# Minibinder variants against an ABM domain-containing protein from Hahella

The binder covered a surface formed by a helical stretch of the target, the loop that follows it and an adjoining strand. The target was an ABM domain-containing protein from Hahella, and the binder was a helical design of 77 residues. Every structure and outcome below reflects a computational prediction of the interface, not a laboratory measurement.

Target sequence: MSQIVELVTFKLLPSADKGAFAQASEGVNAFVRDREGFLYRSLCENPKENSWTDIVYWRDMDAAKQAGEMFMTSELTRGFMSYIDPTSVTMRHLQVANDSGCSTTA

Starting binder: NSNMTKAELIKLVEELAEKYPFSRAATRLAIFFVRELKDGESGDKILALLEKMVAKKEAGENDEDEDEREERRRQRQ

The two are predicted to dock like this:
Amino acid sequence: MSQIVELVTFKLLPSADKGAFAQASEGVNAFVRDREGFLYRSLCENPKENSWTDIVYWRDMDAAKQAGEMFMTSELTRGFMSYIDPTSVTMRHLQVANDSGCSTTA
Amino acid sequence: NSNMTKAELIKLVEELAEKYPFSRAATRLAIFFVRELKDGESGDKILALLEKMVAKKEAGENDEDEDEREERRRQRQ
């Protein structure tokens, strides 16, 4: 099976503090660290478009789906979710066709 | 409607997600905000959120992964 990249792009709610949001992202790091099939996560800001992209590598689509279900009820991810404008969210899953071969070194 | 319970609001989110191509992430976030409503707090901000989400889809915006939506259809049928 191919590795899966989960790309979630969004904007923050107008009231959100970017520093507090970045802090809340540590809860997501704690959540994904021990998920079955988790490989790597990078939360990226696009200041030009005032948007963010959360990029997560999973071993396969089943791992991504199981983690997504658990994500919605975890106390670790609650703060992170509270900052996001739901009307701005897009989500894509991409199959990894080629990579540099190392997904475990952070 | 501002008198809706959390259960009724969640059901509405789920019904709209069947009718419109919301991403799984957007749907889950909408449900999250319903659950975060305080006791006695009006659901008006949830209704406004859902209206905006629907309006974006009626204007032709699609934020759902094609493979994800196809999988949901197969499992429902």
């Amino acid at each position: 099976m191919s590795q899966i990249v989960e790309l979630v792009t969004f904007k923050l709610l107008p009231s959100a503090d970017k520093g507090a949001f970045a802090q809340a992202s540590e809860g997501v790091n704690a959540f994904v660290r021990d998920r079955e099939g988790f490989l790597y996560r990078s939360l990226c800001e696009n200041p030009k478009e005032n948007s963010w992209t959360d990029i997560v590598y999973w071993r396969d689509m089943d791992a991504a789906k199981q983690a997504g279900e658990m994500f919605m009820t975890s106390e670790l991810t609650r703060g992170f979710m509270s900052y996001i404008d739901p009307t701005s969210v897009t989500m894509r899953h991409l199959q990894v066709a080629n990579d540099s071969g190392c997904s475990t070194t952070a | 409607n501002s008198n809706m319970t959390k259960a009724e609001l969640i059901k509405l989110v789920e019904e709209l997600a069947e009718k419109y191509p919301f991403s799984r992430a957007a749907t889950r976030l909408a449900i999250f905000f319903v659950r975060e409503l305080k006791d006695g707090e009006s659901g008006d901000k949830i209704l406004a959120l859902l209206e905006k989400m629907v309006a974006k889809k009626e204007a032709g915006e699609n934020d759902e992964d094609e493979d994800e939506r196809e999988e949901r259809r197969r499992q429902r049928q």

Each variant was made from, and compared with, the running best, initially the starting design. All replacements were in the binder, and residues belong to the binder unless identified as the target's.

## Variant 1

The predicted outcome of p.Ala25Leu + p.Ala26Pro + p.Lys52Glu was a large loss in target engagement. In helix 2, Ala25 had rested on target Met91 and Ala26 had grazed target Pro86 and Val89; in helix 3, Lys52 had met target Thr87. No reliable binding arrangement remained. Leucine may have crowded the strand, or proline may have distorted the helix.

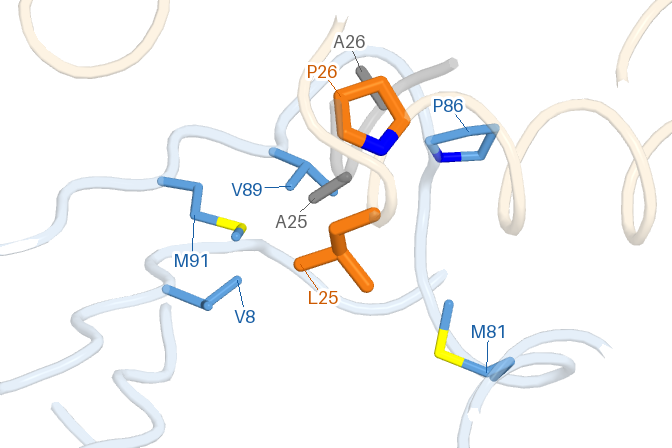
Binder replacements p.Ala25Leu + p.Ala26Pro near target Pro86, Val89 and Met91, with old side chains gray, new ones orange and target residues blue. These views use one predicted model apiece and draw its polar contacts as dashes; the description keeps to bonds found in a majority of the models.

## Variant 2

The variant p.Leu29Val + p.Glu64Leu + p.Glu71His was computed to be roughly neutral for binding. In helix 2, the shorter Val29 kept target Ile84 and Pro86 but lost target Met81. Loop residue 64 and helix 4 residue 71 remained peripheral. Arg28 lost its hydrogen bond to the target Gly68 backbone, while new packing, including Ala26 on target Val89 and Ile31 on target Met72, may have compensated.

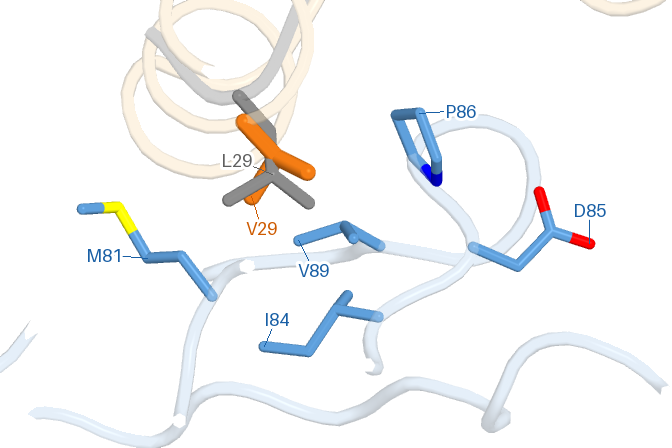
Binder p.Leu29Val beside target Met81, Ile84 and Pro86.

## Variant 3

For p.Glu36Met + p.Glu68Asp, binding was expected to fall. Glu36 in helix 2 had formed a salt bridge with target Arg78, whereas uncharged methionine found no lasting partner. In helix 4, shortening Glu68 removed marginal contact with target Met91 and His93. The lost charge pair seemed the likelier cause.

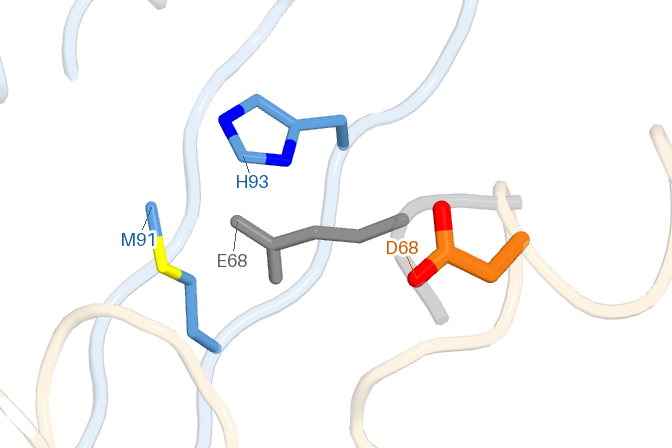
Binder p.Glu68Asp near target Met91 and His93.

## Variant 4

Next to the running best, p.Lys56Asn + p.Glu71Trp was predicted to bind about equally well. Asn56 in helix 3 preserved lysine's hydrogen bond to the target Thr87 backbone. Where Glu71 had only brushed target Lys65, tryptophan lay against target Met61 and Lys65 and hydrogen-bonded to target Asp62. Arg24 and Arg28 also formed salt bridges with target Glu69. The added contacts brought no clear benefit, and the variant was not retained.

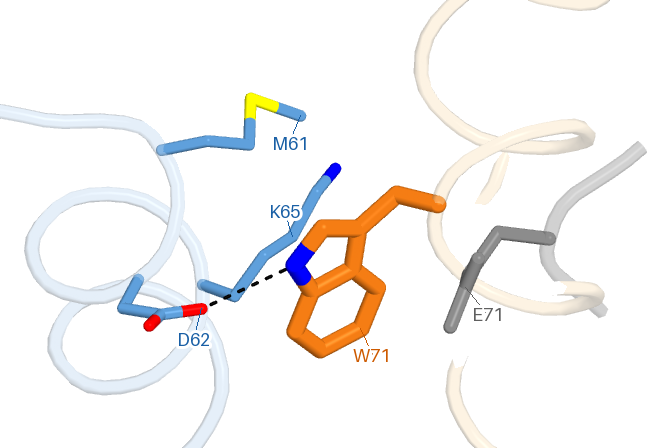
Binder p.Glu71Trp beside target Met61, Asp62 and Lys65.

## Variant 5

With p.Ser23Arg + p.Lys56Asn, the binder was expected to bind far less strongly. Loop residue Ser23 had sat just within reach of target Val89, and the variant had no dependable placement. Because Asn56 had been tolerated in variant 4, suspicion fell on arginine, which may have been too bulky beside the target strand.

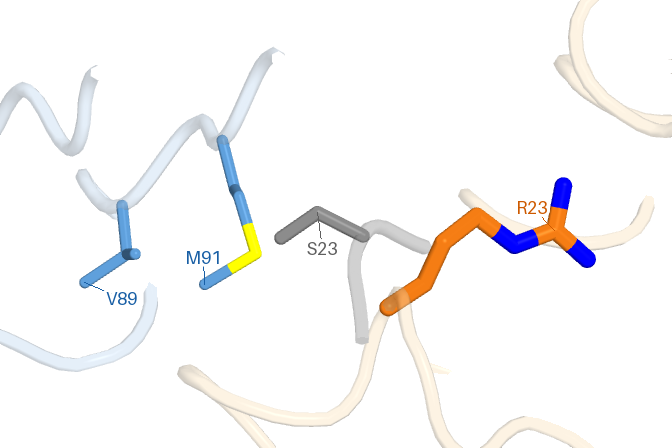
Binder p.Ser23Arg near target Val89 and Met91.

## Variant 6

The computed outcome of p.Leu49Tyr + p.Asp63Thr was a large loss. Leu49 in helix 3 had leaned on target Pro86, and loop residue Asp63 on target Thr90. The complex became uncertain. A rigid aromatic ring may have fitted the proline less well than leucine, although the loop replacement could also have contributed.

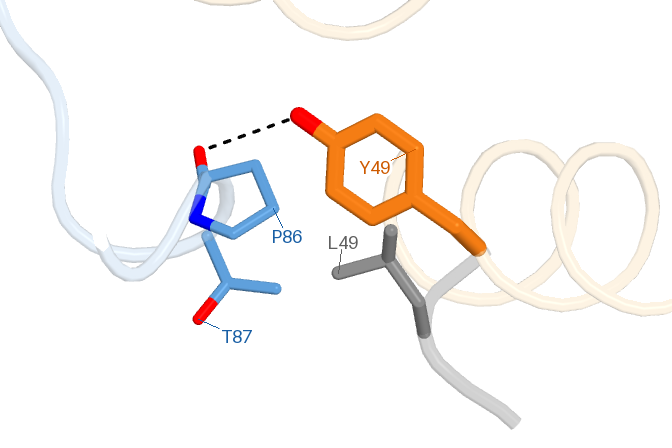
Binder p.Leu49Tyr beside target Pro86 and Thr87.

## Variant 7

The variant p.Leu29Met + p.Leu49His + p.Glu71Val was predicted to be strongly destabilizing for binding. Both leucines had contacted target Pro86, with Leu29 also reaching target Met81 and Ile84, and no convincing complex survived. Since position 71 had accepted other residues, disturbed nonpolar packing around the proline was the more plausible explanation.

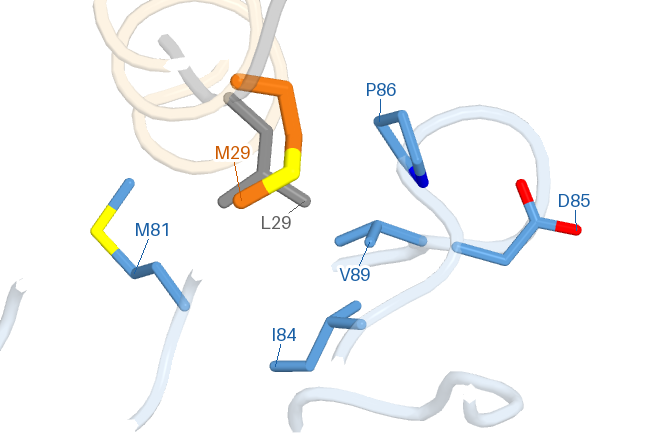
Binder p.Leu29Met beside target Met81, Ile84 and Pro86.

## Variant 8

For p.Phe32Asp + p.Met53Asn + p.Lys56Thr, binding was expected to fall sharply. Phe32 in helix 2 had lain across target Arg78, Met81 and Ser82, while Met53 and Lys56 in helix 3 had held target Thr87. The binder could no longer be placed reliably. Shorter, polar side chains probably stripped packing from both patches.

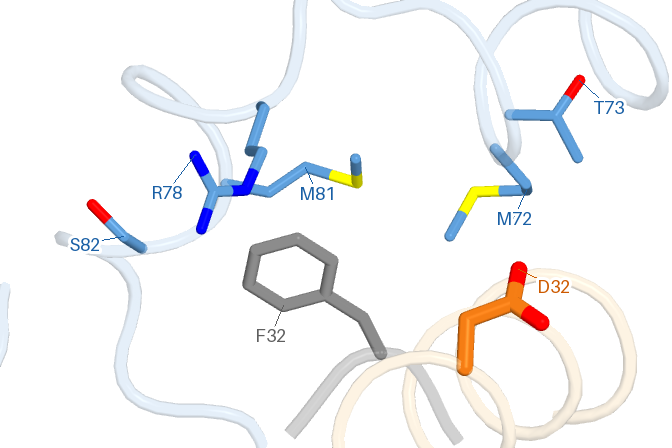
Binder p.Phe32Asp, overlaid on the earlier design's pose, near target Arg78, Met81 and Ser82.

## Variant 9

Next to the running best, p.Phe32Trp + p.Phe33Val + p.Glu68Val was predicted to bind far worse. Phe33, next to Phe32 in helix 2, had covered target Leu13, Ser82 and Pro86, while Glu68 had been marginal. No trustworthy arrangement emerged. Enlarging one ring and removing its neighbor may have spoiled the fit, even though both positions stayed hydrophobic.

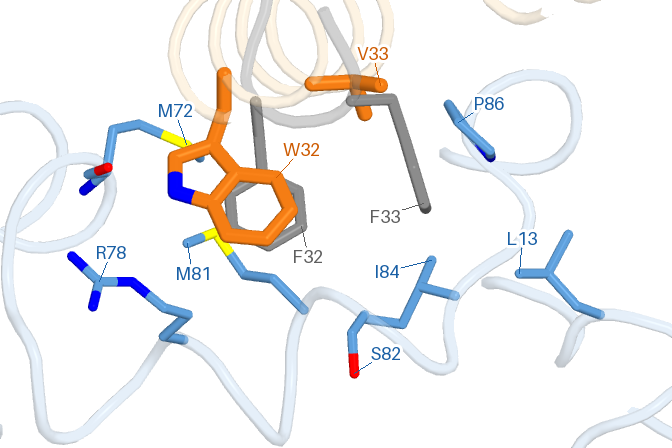
Binder p.Phe32Trp + p.Phe33Val near target Leu13, Arg78, Met81, Ser82 and Pro86.

## Variant 10

With p.Asn1Gln + p.Arg28Glu + p.Glu36Asn, the binder was expected to bind less strongly. Terminal Asn1 had no lasting target contact. Arg28 in helix 2 had hydrogen-bonded to the target Gly68 backbone and touched target Glu69 and Met72. The variant's placement was uncertain. As in variant 3, target Arg78 lost its acidic partner, a possible common cause, though the charge reversal at position 28 could not be excluded.

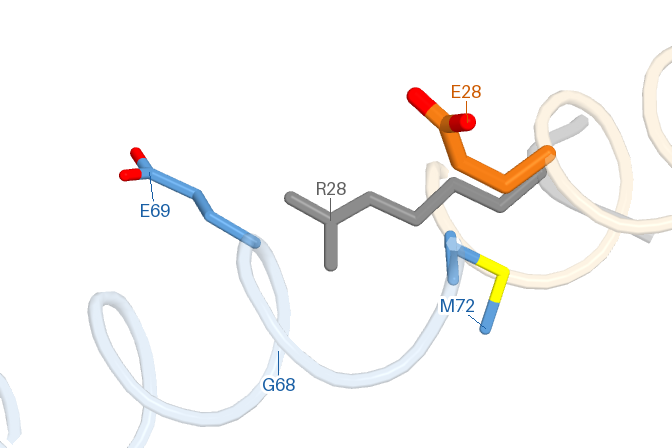
Binder p.Arg28Glu near target Gly68, Glu69 and Met72.

## Variant 11

The predicted outcome of p.Arg28Leu + p.Lys56Tyr + p.Asp63Phe was a large loss, with no well-defined complex. Leucine could not supply Arg28's hydrogen bond, and bulky rings replaced the polar side chains at target Thr87 and Thr90. Variant 2 had managed without that bond, so crowding by the rings was perhaps more important.

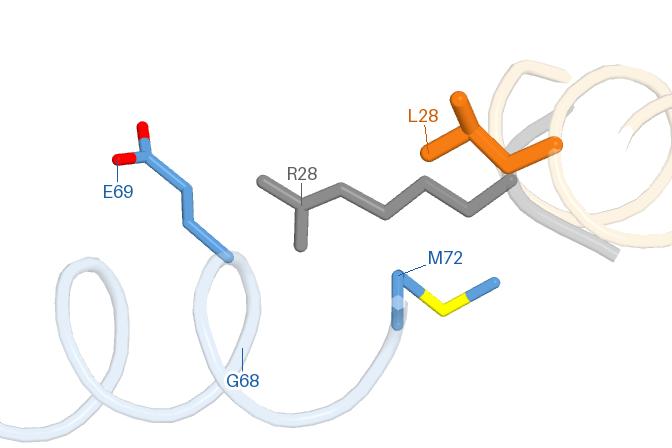
Binder p.Arg28Leu near target Gly68, Glu69 and Met72.

## Variant 12

The variant p.Phe32Asp + p.Gln75Glu was computed to be strongly destabilizing for binding, and it lacked a credible bound arrangement. Gln75 in helix 4 had made no persistent target contact, which pointed to position 32. Aspartate apparently could not substitute for the ring's broad packing, despite the nearby positive charge of target Arg78.

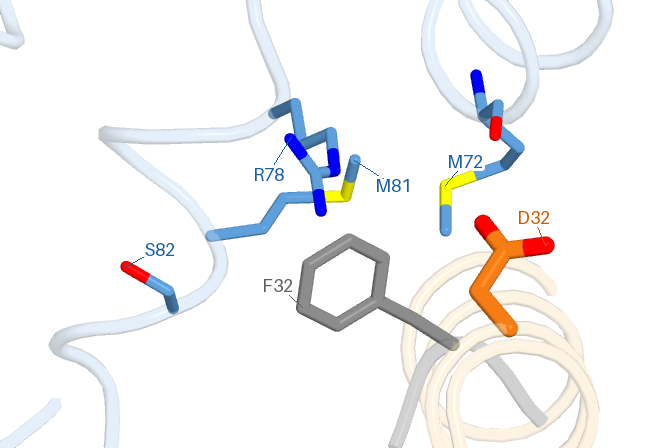
Binder p.Phe32Asp, overlaid on the earlier design's pose, near target Met72, Arg78, Met81 and Ser82.

## Variant 13

For p.Phe33Ile + p.Glu71Gln, binding was expected to drop steeply. The binder's position became unreliable, although Glu71 had been only peripheral. Like valine in variant 9, isoleucine branches near the backbone, and it may have suited the surface at target Ser82 and Pro86 less well than a flat ring.

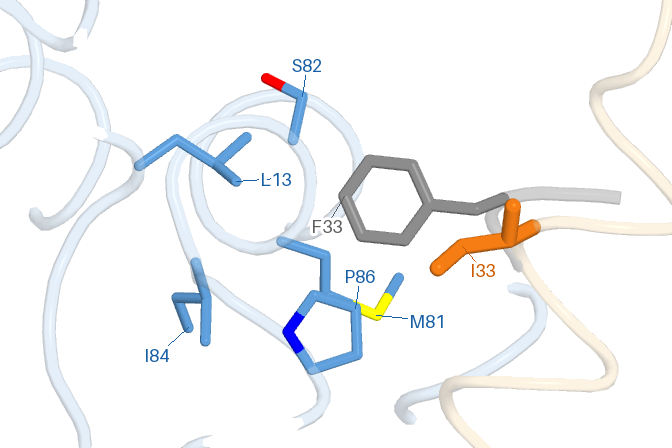
Binder p.Phe33Ile near target Leu13, Ser82 and Pro86.

## Variant 14

Next to the running best, p.Ala25Gly + p.Phe32Glu + p.Leu49Met was predicted to bind far worse, with no dependable docking. Glycine removed the methyl group that had met target Met91, glutamate replaced the ring on target Met81, and flexible methionine replaced leucine at target Pro86. Any of these could have weakened packing.

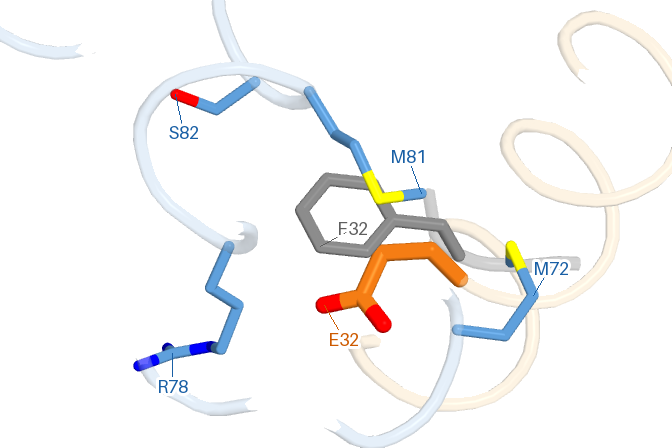
Binder p.Phe32Glu near target Arg78, Met81 and Ser82.

## Variant 15

With p.Met53Leu + p.Gln75Leu, the binder was expected to bind more strongly. Leu53 kept methionine's contact with target Thr87, and position 75 stayed off the interface. Ala25 and Leu29 gained target Val89, while Arg28's hydrogen bond, Leu29's contact with target Ile84 and Asp63's with target Thr90 were lost. Leucine's tendency to form helices may have helped reseat the binder, but the contacts did not clearly explain the gain. Both replacements were carried forward in the new running best.

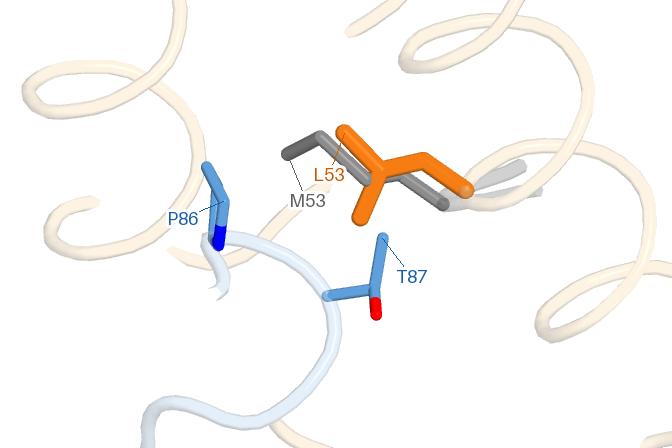
Binder p.Met53Leu beside target Pro86 and Thr87.

## Variant 16

The predicted outcome of p.Arg28Asp + p.Arg69Ala was essentially no change. Arg28 by then rested only on target Met72, and aspartate kept that contact. Position 69 in helix 4 had no stable target partner in either form. Positive charge at position 28 thus appeared dispensable in this background. Neither replacement was retained.

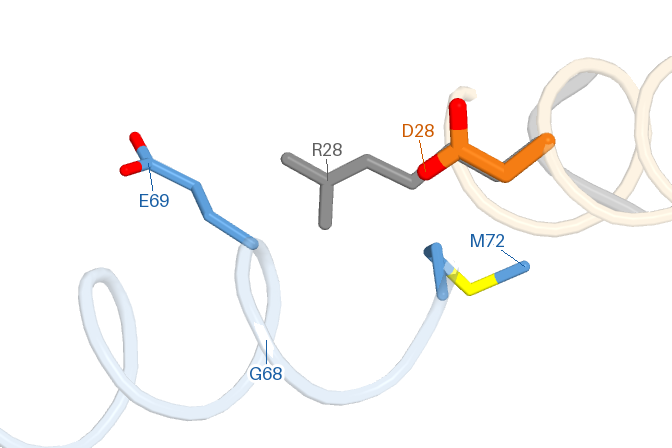
Binder p.Arg28Asp near target Gly68, Glu69 and Met72.

## Variant 17

The variant p.Ala30Leu + p.Phe33His + p.Glu66Pro was computed to be stabilizing for binding. In helix 2, Leu30 reached target Pro86, which alanine had not. His33 gave up target Leu13 but kept target Ser82 and Pro86 and added a hydrogen bond to the target Ile84 backbone, as a flat ring with polar nitrogens can. Pro66, at the start of helix 4, settled against target Arg92, which glutamate had only grazed.

Elsewhere, Leu29 regained target Ile84, Leu49 reached target Thr87, and Lys52 formed a salt bridge with target Asp85. No single replacement could be credited, and all three were carried forward in the new running best.

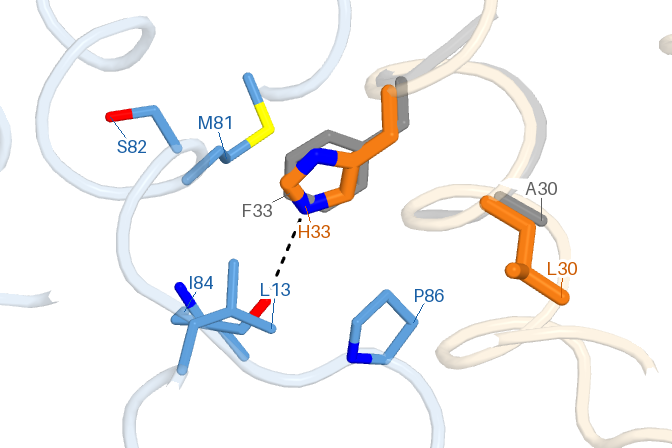
Binder p.Phe33His + p.Ala30Leu near target Ser82, Ile84 and Pro86.

## Variant 18

For p.Leu30Tyr + p.Phe32Val + p.Glu36Ile, binding was expected to fall sharply, and no reliable complex was obtained. Tyrosine may have crowded target Pro86, valine offered less surface to target Met81 and Ser82, and isoleucine could not form a salt bridge with target Arg78. The running best was unchanged.

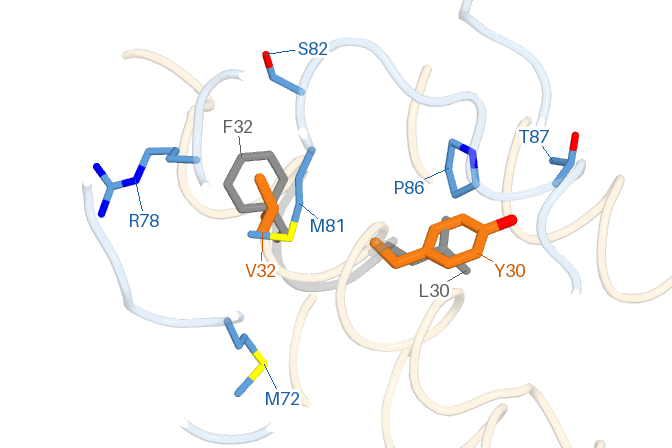
Binder p.Phe32Val + p.Leu30Tyr near target Arg78, Met81, Ser82 and Pro86.

## Final design

The best design was variant 17, which differed from the start by p.Ala30Leu + p.Phe33His + p.Met53Leu + p.Glu66Pro + p.Gln75Leu. It was predicted to bind far better than the starting design, and its interface was modelled with confidence.

Final binder: NSNMTKAELIKLVEELAEKYPFSRAATRLLIFHVRELKDGESGDKILALLEKLVAKKEAGENDEDPDEREERRRLRQ

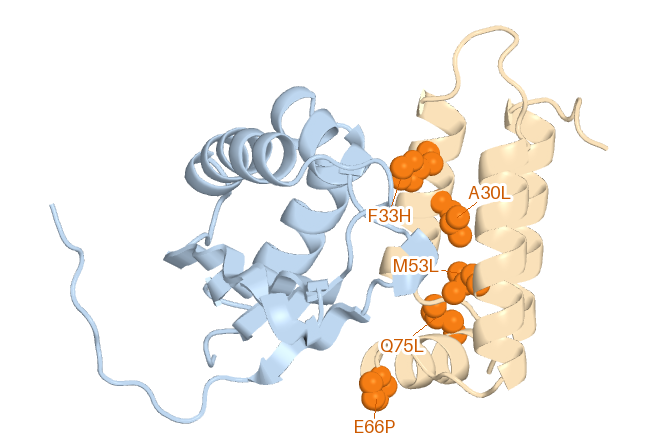
The final complex, with the target pale blue, the binder pale orange and side chains that differ from the start as orange spheres.

## What the target wants from a binder

The predictions favored a binder that enclosed target Pro86 and Thr87 with leucines at positions 29, 30, 49 and 53 and a flat ring at 33, in the best design a histidine that also hydrogen-bonded to the target backbone. They favored phenylalanine at 32 across target Arg78, Met81 and Ser82, glutamate at 36 against target Arg78, and a small alanine at 25 against target Val89 and Met91. At the rim, Lys52 paired with target Asp85, lysine or asparagine at 56 bonded to the target Thr87 backbone, and residues 64 to 66 met target Arg92.

The predictions disfavored variants that replaced Phe32 or Leu49, removed the charge at 36, put valine or isoleucine at 33, or added bulk at 23 or 25. Positions 28 and 71 tolerated some very different side chains without a predicted gain. Because replacements always came in combination, these preferences remained inferences.